# Antibody Fv variants against Burkholderia acyl carrier protein

Target, acyl carrier protein from Burkholderia (residues unprefixed): MELSEAQATTEHRVKTIIREQLCISNPAIDNGASFQTDLGADSLDIVEMTMTLEDEFGFEIPDSKMLQLTTVQSVIDYCAANAGKVPA

Starting Fv (heavy chain H:, light chain L:, each numbered sequentially): VH: EVQLVQSGAEVKKPGASVKVSCKASGYVISNGLIHWVRQAPGQGLEWIGGISPRYGRTYYRRKFQGRVTMTADTSTSTVYMELSSLRSEDTAVYYCARLVKADRDDPELSSYWGQGTLVTVSS VL: DVQVTQSPSSLSASVGDRVTITCRSSQSLDDDGPHNMKSWYLHKPGKAPQLLIYDTSYVASGVPDRFSGSGSGTDFTLTISSLQPEDFATYYCLQFSKRSGTFGQGTKVEIK

The structures and binding effects described here, however plausible, are computed predictions rather than measurements.

## Step 1: H:p.Arg54Gly and H:p.Tyr55Ser

Relative to the starting working design, H:p.Arg54Gly with H:p.Tyr55Ser is predicted to bind worse. In CDR-H2, H:Arg54 forms a salt bridge with target Glu20, while H:Tyr55 lies against Thr52, Asp55 and Glu56 and hydrogen-bonds to Glu56. The variant cannot be placed reliably, so harm from shortening both together is only an inference.

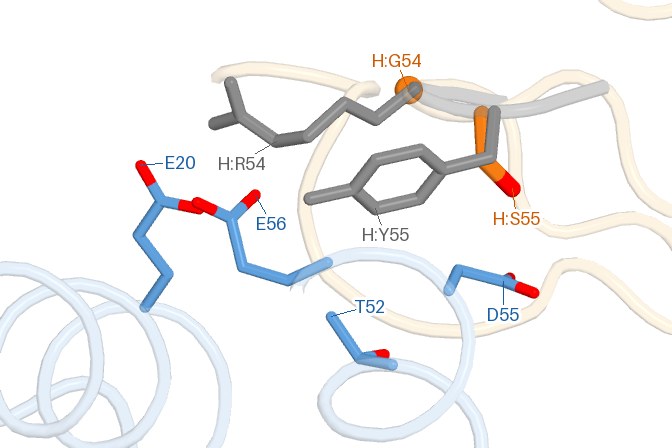
H:p.Arg54Gly and H:p.Tyr55Ser overlaid on the earlier pose, with old side chains gray, new ones orange, and target Glu20, Thr52, Asp55 and Glu56 blue. Dashes in these pictures mark polar contacts in a single prediction; some don't hold up in repeat predictions, and the text doesn't count them.

## Step 2: H:p.Tyr55Ser and L:p.Asp30Ser

Consider H:p.Tyr55Ser with L:p.Asp30Ser, which leaves predicted binding about the same. H:Ser55 only grazes Asp55, and position L:30 has no lasting target contact either way. The tyrosine's contacts appear dispensable in this pairing. Neither edit is kept.

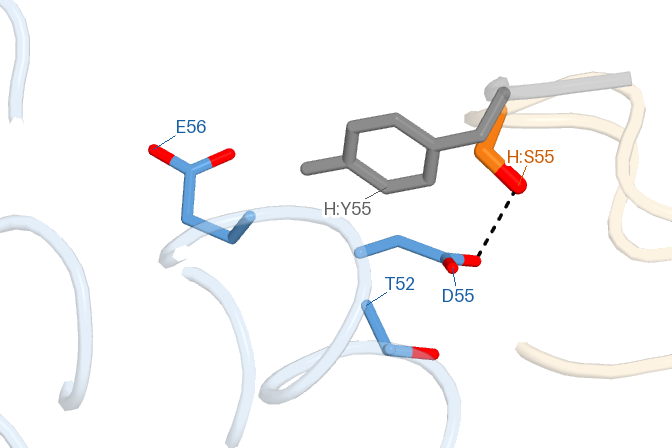
H:p.Tyr55Ser beside target Thr52, Asp55 and Glu56.

## Step 3: H:p.Tyr59Arg and H:p.Leu99Ile

With H:p.Tyr59Arg and H:p.Leu99Ile in place, modelled binding is weaker than for the working design. H:Tyr59 rests on Met51, and H:Leu99 in CDR-H3 brushes Leu44. A charged group may suit the nonpolar methionine less than a ring does, but the variant's pose is uncertain and either edit could be responsible.

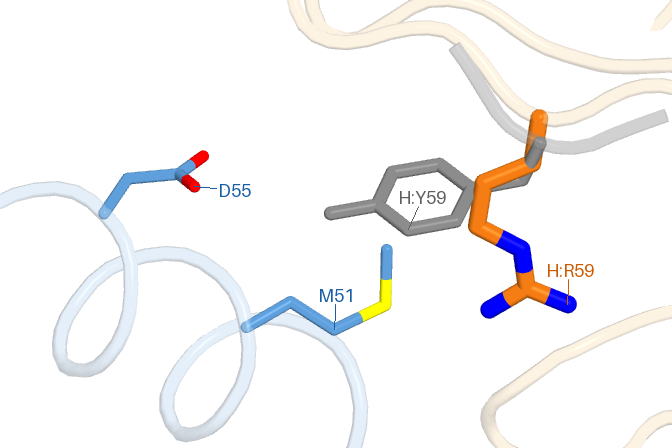
H:p.Tyr59Arg beside target Met51 and Asp55.

## Step 4: H:p.Asn31Ser and L:p.Met37Ile

Compared with the working design, H:p.Asn31Ser with L:p.Met37Ile is predicted to bind far better. In CDR-H1, H:Ser31 stays against Glu20, adding a hydrogen bond to it and a backbone hydrogen bond to Thr52. Neighbouring H:Ser30 also bonds to Glu20.

In CDR-L1, L:Ile37 keeps the methionine's contacts with Ser43 and Leu44 and reaches Val47. A small hydroxyl plausibly suits the carboxylate, and a branched hydrocarbon the nonpolar helix face, though their contributions cannot be separated. Both edits carry forward.

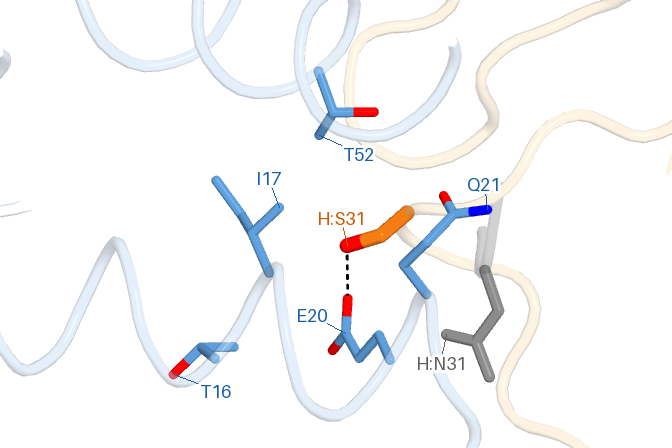
H:p.Asn31Ser among target Thr16, Ile17, Glu20, Gln21 and Thr52.

## Step 5: H:p.Lys101Glu and L:p.Ile37Met

Predicted binding, given H:p.Lys101Glu and L:p.Ile37Met, drops sharply. H:Lys101 touches Asp42 and hydrogen-bonds to it through its own backbone, so glutamate here could be repelled. Restoring methionine may also undo the fit at Val47. No dependable pose confirms either idea.

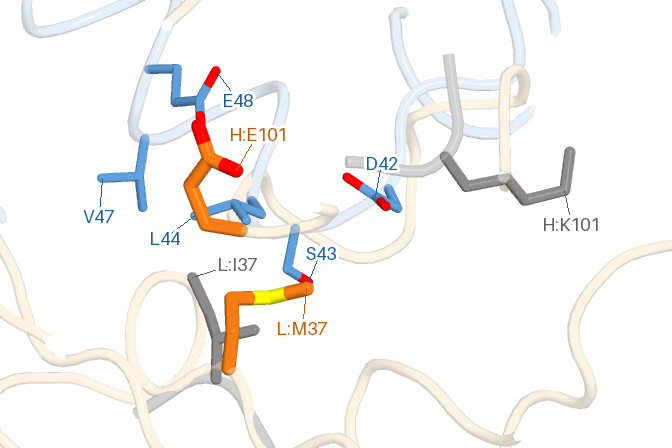
H:p.Lys101Glu and L:p.Ile37Met overlaid on the earlier pose, near target Asp42, Ser43, Leu44 and Val47.

## Step 6: H:p.Ser30Asn and H:p.Ala102Tyr

Carrying H:p.Ser30Asn and H:p.Ala102Tyr, the Fv is expected to bind far worse. H:Ser30 hydrogen-bonds to Glu20, whereas H:Ala102 has no persistent target contact. Both replacements are larger and might crowd their loops, but the modelled complex is too uncertain to show this.

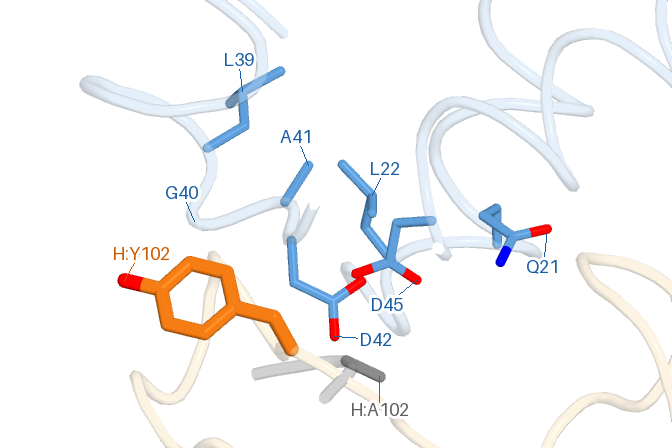
H:p.Ala102Tyr overlaid on the earlier pose, near target Gln21, Leu22, Leu39, Asp42 and Asp45.

## Step 7: H:p.Tyr27Asn and H:p.Leu99Gln

Relative to the working design, H:p.Tyr27Asn with H:p.Leu99Gln is predicted to bind far worse. H:Asn27 loses a marginal contact with Cys23, and H:Gln99 skims Leu44 as leucine does. The Fv shifts, however: H:Lys101 gains a salt bridge to Asp45, while H:Ser30 and H:Ser31 lose their hydrogen bonds to Glu20, and H:His35 its bond to Glu48. The replaced residues may help support the loops.

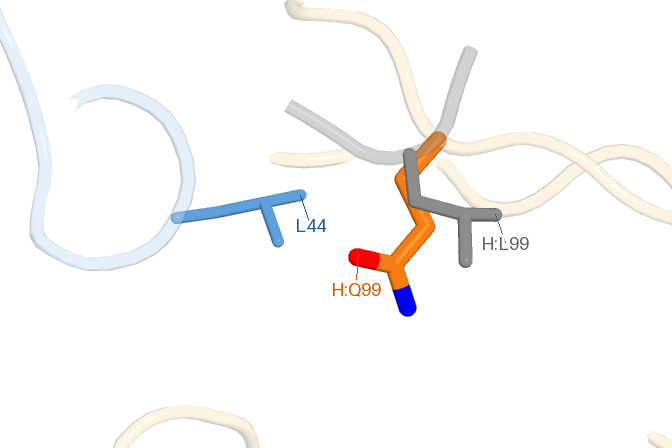
H:p.Leu99Gln beside target Leu44.

## Step 8: H:p.Tyr55Ser and H:p.Val100Phe

Consider H:p.Tyr55Ser with H:p.Val100Phe, which greatly worsens predicted binding. H:Tyr55 contacts Asp55 and Glu56, and H:Val100 sits against Leu44 and Asp45. The variant has no trustworthy pose, but since serine is tolerated in step 2, the bulky phenylalanine is the likelier cause.

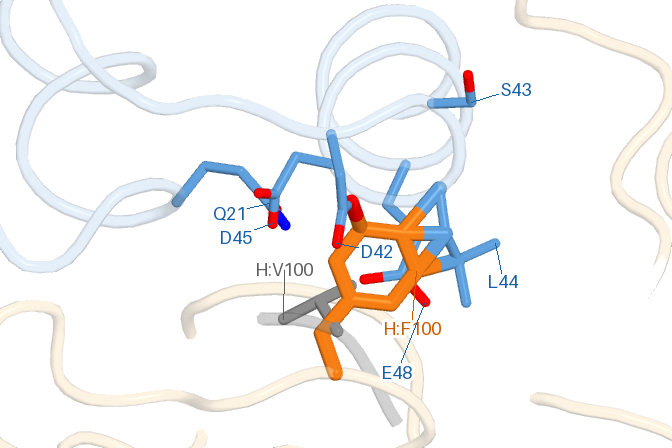
H:p.Val100Phe among target Gln21, Asp42, Leu44, Asp45 and Glu48.

## Step 9: L:p.Ile37Met and L:p.Tyr54Lys

With L:p.Ile37Met and L:p.Tyr54Lys in place, computed binding is much weaker than for the working design. Framework residue L:Lys54 keeps the tyrosine's contact with Asp42 and adds a salt bridge. Meanwhile L:Met37 misses Val47, H:Lys101 leaves Asp42, and L:Pro34 leaves Met66. The new charge pair apparently cannot offset these losses.

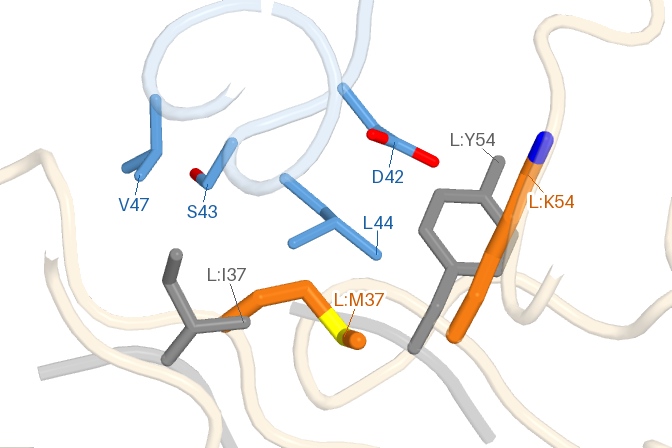
L:p.Ile37Met and L:p.Tyr54Lys beside target Asp42, Ser43, Leu44 and Val47.

## Step 10: H:p.Leu33His

Compared with the working design, H:p.Leu33His is predicted to bind better. Histidine preserves leucine's packing against Glu48 and Met51 and its backbone hydrogen bond to Glu48. The benefit may be indirect: H:Arg57 gains a salt bridge to Glu54, meets Met51 and bonds to its backbone, although H:Ser30 and H:Ser31 lose their hydrogen bonds to Glu20. The edit carries forward.

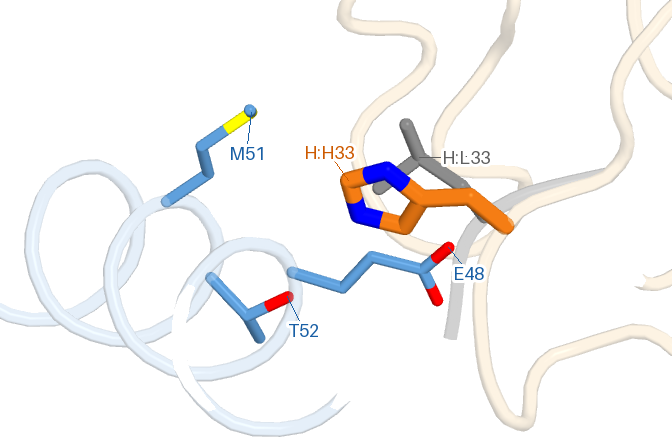
H:p.Leu33His beside target Glu48, Met51 and Thr52.

## Step 11: H:p.Ser52Gly and H:p.Leu109His

Predicted binding, given H:p.Ser52Gly and H:p.Leu109His, rises. H:Gly52 gives up a faint contact with Thr52. H:His109 lies against Asp42 and hydrogen-bonds to it, where leucine has no stable contact. H:Leu99 settles onto Leu44, while H:Arg98 loses a hydrogen bond to Gln21 and H:Lys101 loses those to Gly40 and Asp42. A donor beside the aspartate plausibly helps, though the glycine may contribute. Both edits carry forward.

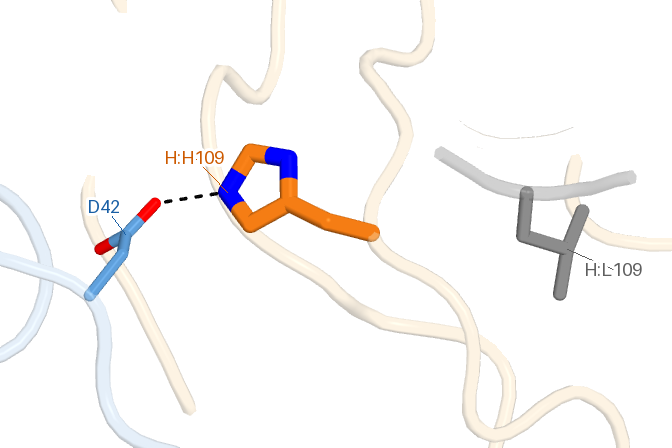
H:p.Leu109His beside target Asp42, with the earlier binder overlaid on the new pose.

## Step 12: H:p.Tyr55Arg

Carrying H:p.Tyr55Arg, the Fv is expected to bind far worse. Arginine forms a salt bridge with Glu56 but loses the tyrosine's Thr52 contact and approaches target Arg13. The pose moves, breaking the bond from H:His35 to Glu48 and parting H:Arg57 from Met51. As serine is tolerated here, charge repulsion and displacement are likelier causes than the missing ring.

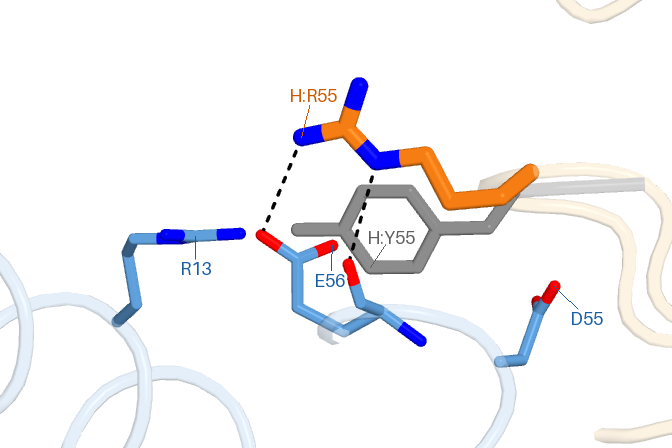
H:p.Tyr55Arg near target Arg13, Asp55 and Glu56, with the earlier binder overlaid on the new pose.

## Step 13: H:p.Arg57Phe

Relative to the working design, H:p.Arg57Phe is predicted to bind worse. Phenylalanine still covers Met51 and Asp55, but cannot reproduce the salt bridges to Glu54 and Asp55 or the hydrogen bond to the Met51 backbone. This acidic stretch of helix seems to reward charge as well as packing.

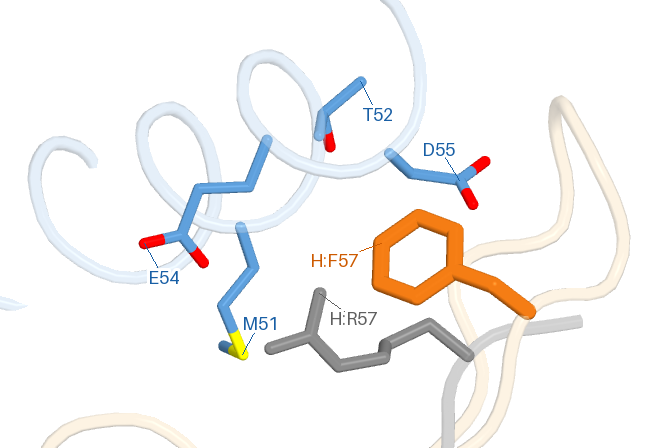
H:p.Arg57Phe beside target Met51, Thr52, Glu54 and Asp55.

## Step 14: H:p.Arg98Ser and L:p.Ile37Leu

Consider H:p.Arg98Ser with L:p.Ile37Leu, which greatly weakens modelled binding. H:Ser98 loses light contacts with Gln21 and Cys23, and L:Leu37 keeps Ser43 but not Leu44. The Fv shifts, taking H:Leu99 off Leu44 and H:Val100 off Asp45. Side-chain shape at L:37 may matter, though the arginine could equally be supporting CDR-H3.

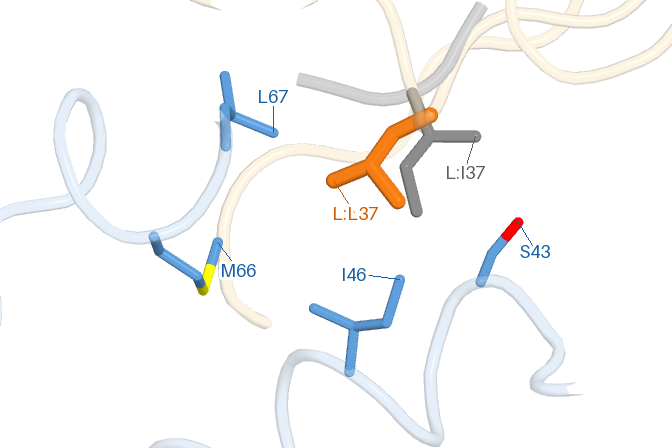
L:p.Ile37Leu near target Ser43, Ile46, Met66 and Leu67, with the earlier binder overlaid on the new pose.

## Step 15: H:p.Ser30Thr and H:p.Arg54Ser

With H:p.Ser30Thr and H:p.Arg54Ser in place, predicted binding is about the same as for the working design. In that design H:Ser30 again hydrogen-bonds to Glu20, and H:Arg54 forms a salt bridge with it. Both replacements merely graze Glu20, suggesting that these bonds add little overall. Neither edit is kept.

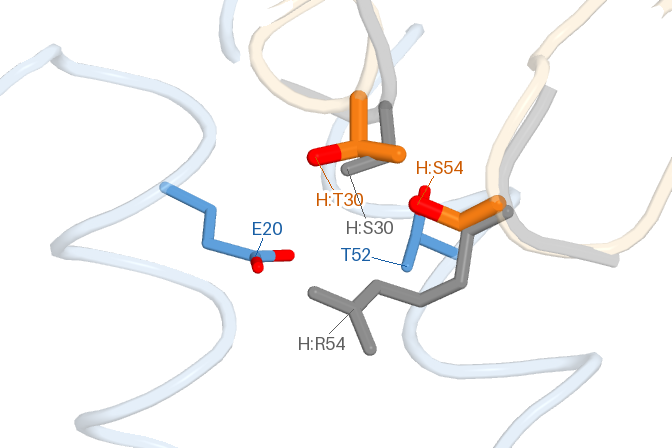
H:p.Ser30Thr and H:p.Arg54Ser beside target Glu20 and Thr52.

## Step 16: H:p.Val100Phe

Compared with the working design, H:p.Val100Phe alone is predicted to bind far worse. Valine fits against Leu44, Asp45 and Glu48. Phenylalanine loses Asp45, and H:Leu99 comes off Leu44, although L:Ile37 regains Val47. The ring is probably too large for this site, consistent with step 8.

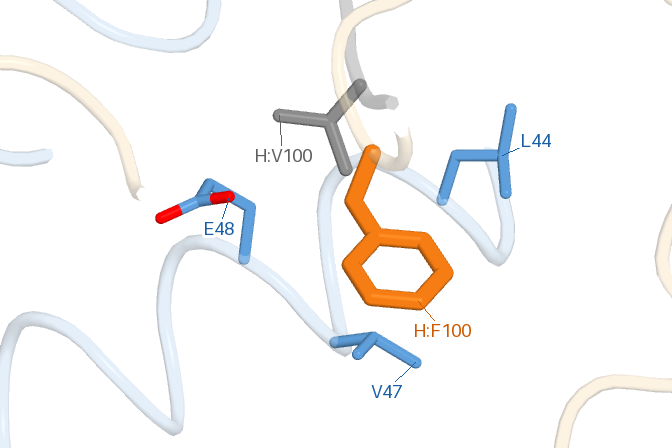
H:p.Val100Phe near target Leu44, Val47 and Glu48, with the earlier binder overlaid on the new pose.

## Step 17: H:p.Val100Phe and L:p.Arg99Ser

Predicted binding, given H:p.Val100Phe and L:p.Arg99Ser, drops. H:Phe100 retains only Leu44, and L:Ser99 in CDR-L3 loses the arginine's Met51 contact and Glu54 salt bridge. The Fv repositions, and H:His33 gains a hydrogen bond to Glu48 as H:His35 loses one. The contacts do not clearly explain why the penalty is smaller than in step 16.

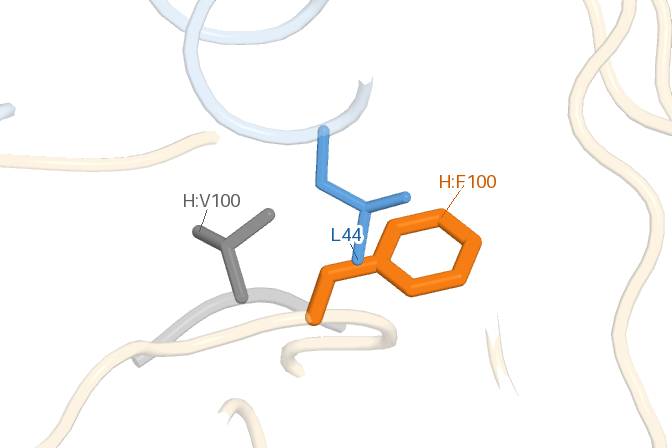
H:p.Val100Phe beside target Leu44, with the earlier binder overlaid on the new pose.

## The design with all retained edits

The best design is that of step 11, combining H:p.Asn31Ser, H:p.Leu33His, H:p.Ser52Gly, H:p.Leu109His and L:p.Met37Ile. It is predicted to bind far better than the start, with a confidently modelled interface.

Final Fv: VH: EVQLVQSGAEVKKPGASVKVSCKASGYVISSGHIHWVRQAPGQGLEWIGGIGPRYGRTYYRRKFQGRVTMTADTSTSTVYMELSSLRSEDTAVYYCARLVKADRDDPEHSSYWGQGTLVTVSS VL: DVQVTQSPSSLSASVGDRVTITCRSSQSLDDDGPHNIKSWYLHKPGKAPQLLIYDTSYVASGVPDRFSGSGSGTDFTLTISSLQPEDFATYYCLQFSKRSGTFGQGTKVEIK

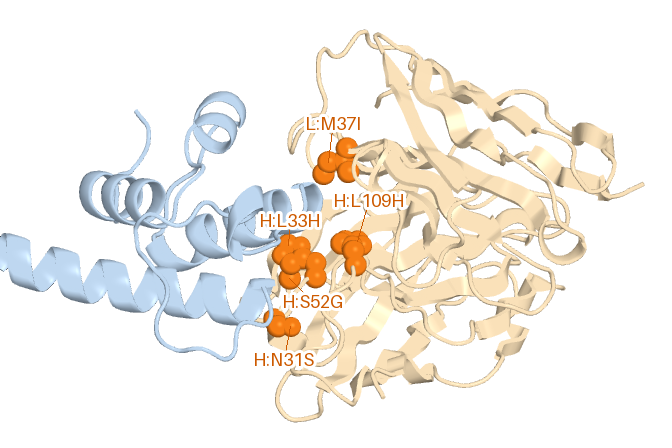
The whole complex, with the target pale blue, the binder pale orange, and side chains that differ from the start as orange spheres.

## What this target wants from a binder

The predictions favor compact nonpolar side chains around target Leu44, surrounded by partners for the target's acidic residues. Valine is clearly preferred to phenylalanine at H:100. L:Ile37 and H:Leu99 also appear favored, though only from paired edits, and L:Phe96 completes this patch.

Along the helix from Glu48 to Asp55, single edits support histidine at H:33 and arginine at H:57. H:Tyr59 and L:Arg99 cover Met51, and H:His35 hydrogen-bonds to Glu48, a bond lost in several poorer variants. Paired edits suggest a hydrogen-bond donor at H:109 for Asp42 and a small polar residue at H:31 beside Glu20.

Serine appears tolerated at H:54 or H:55, but the predictions disfavor shortening both together. They also argue against arginine at H:55 near target Arg13, bulk at H:100 and, less certainly, methionine or leucine at L:37. Acidic as this surface is, they do not favor a new salt bridge that comes at the expense of existing packing.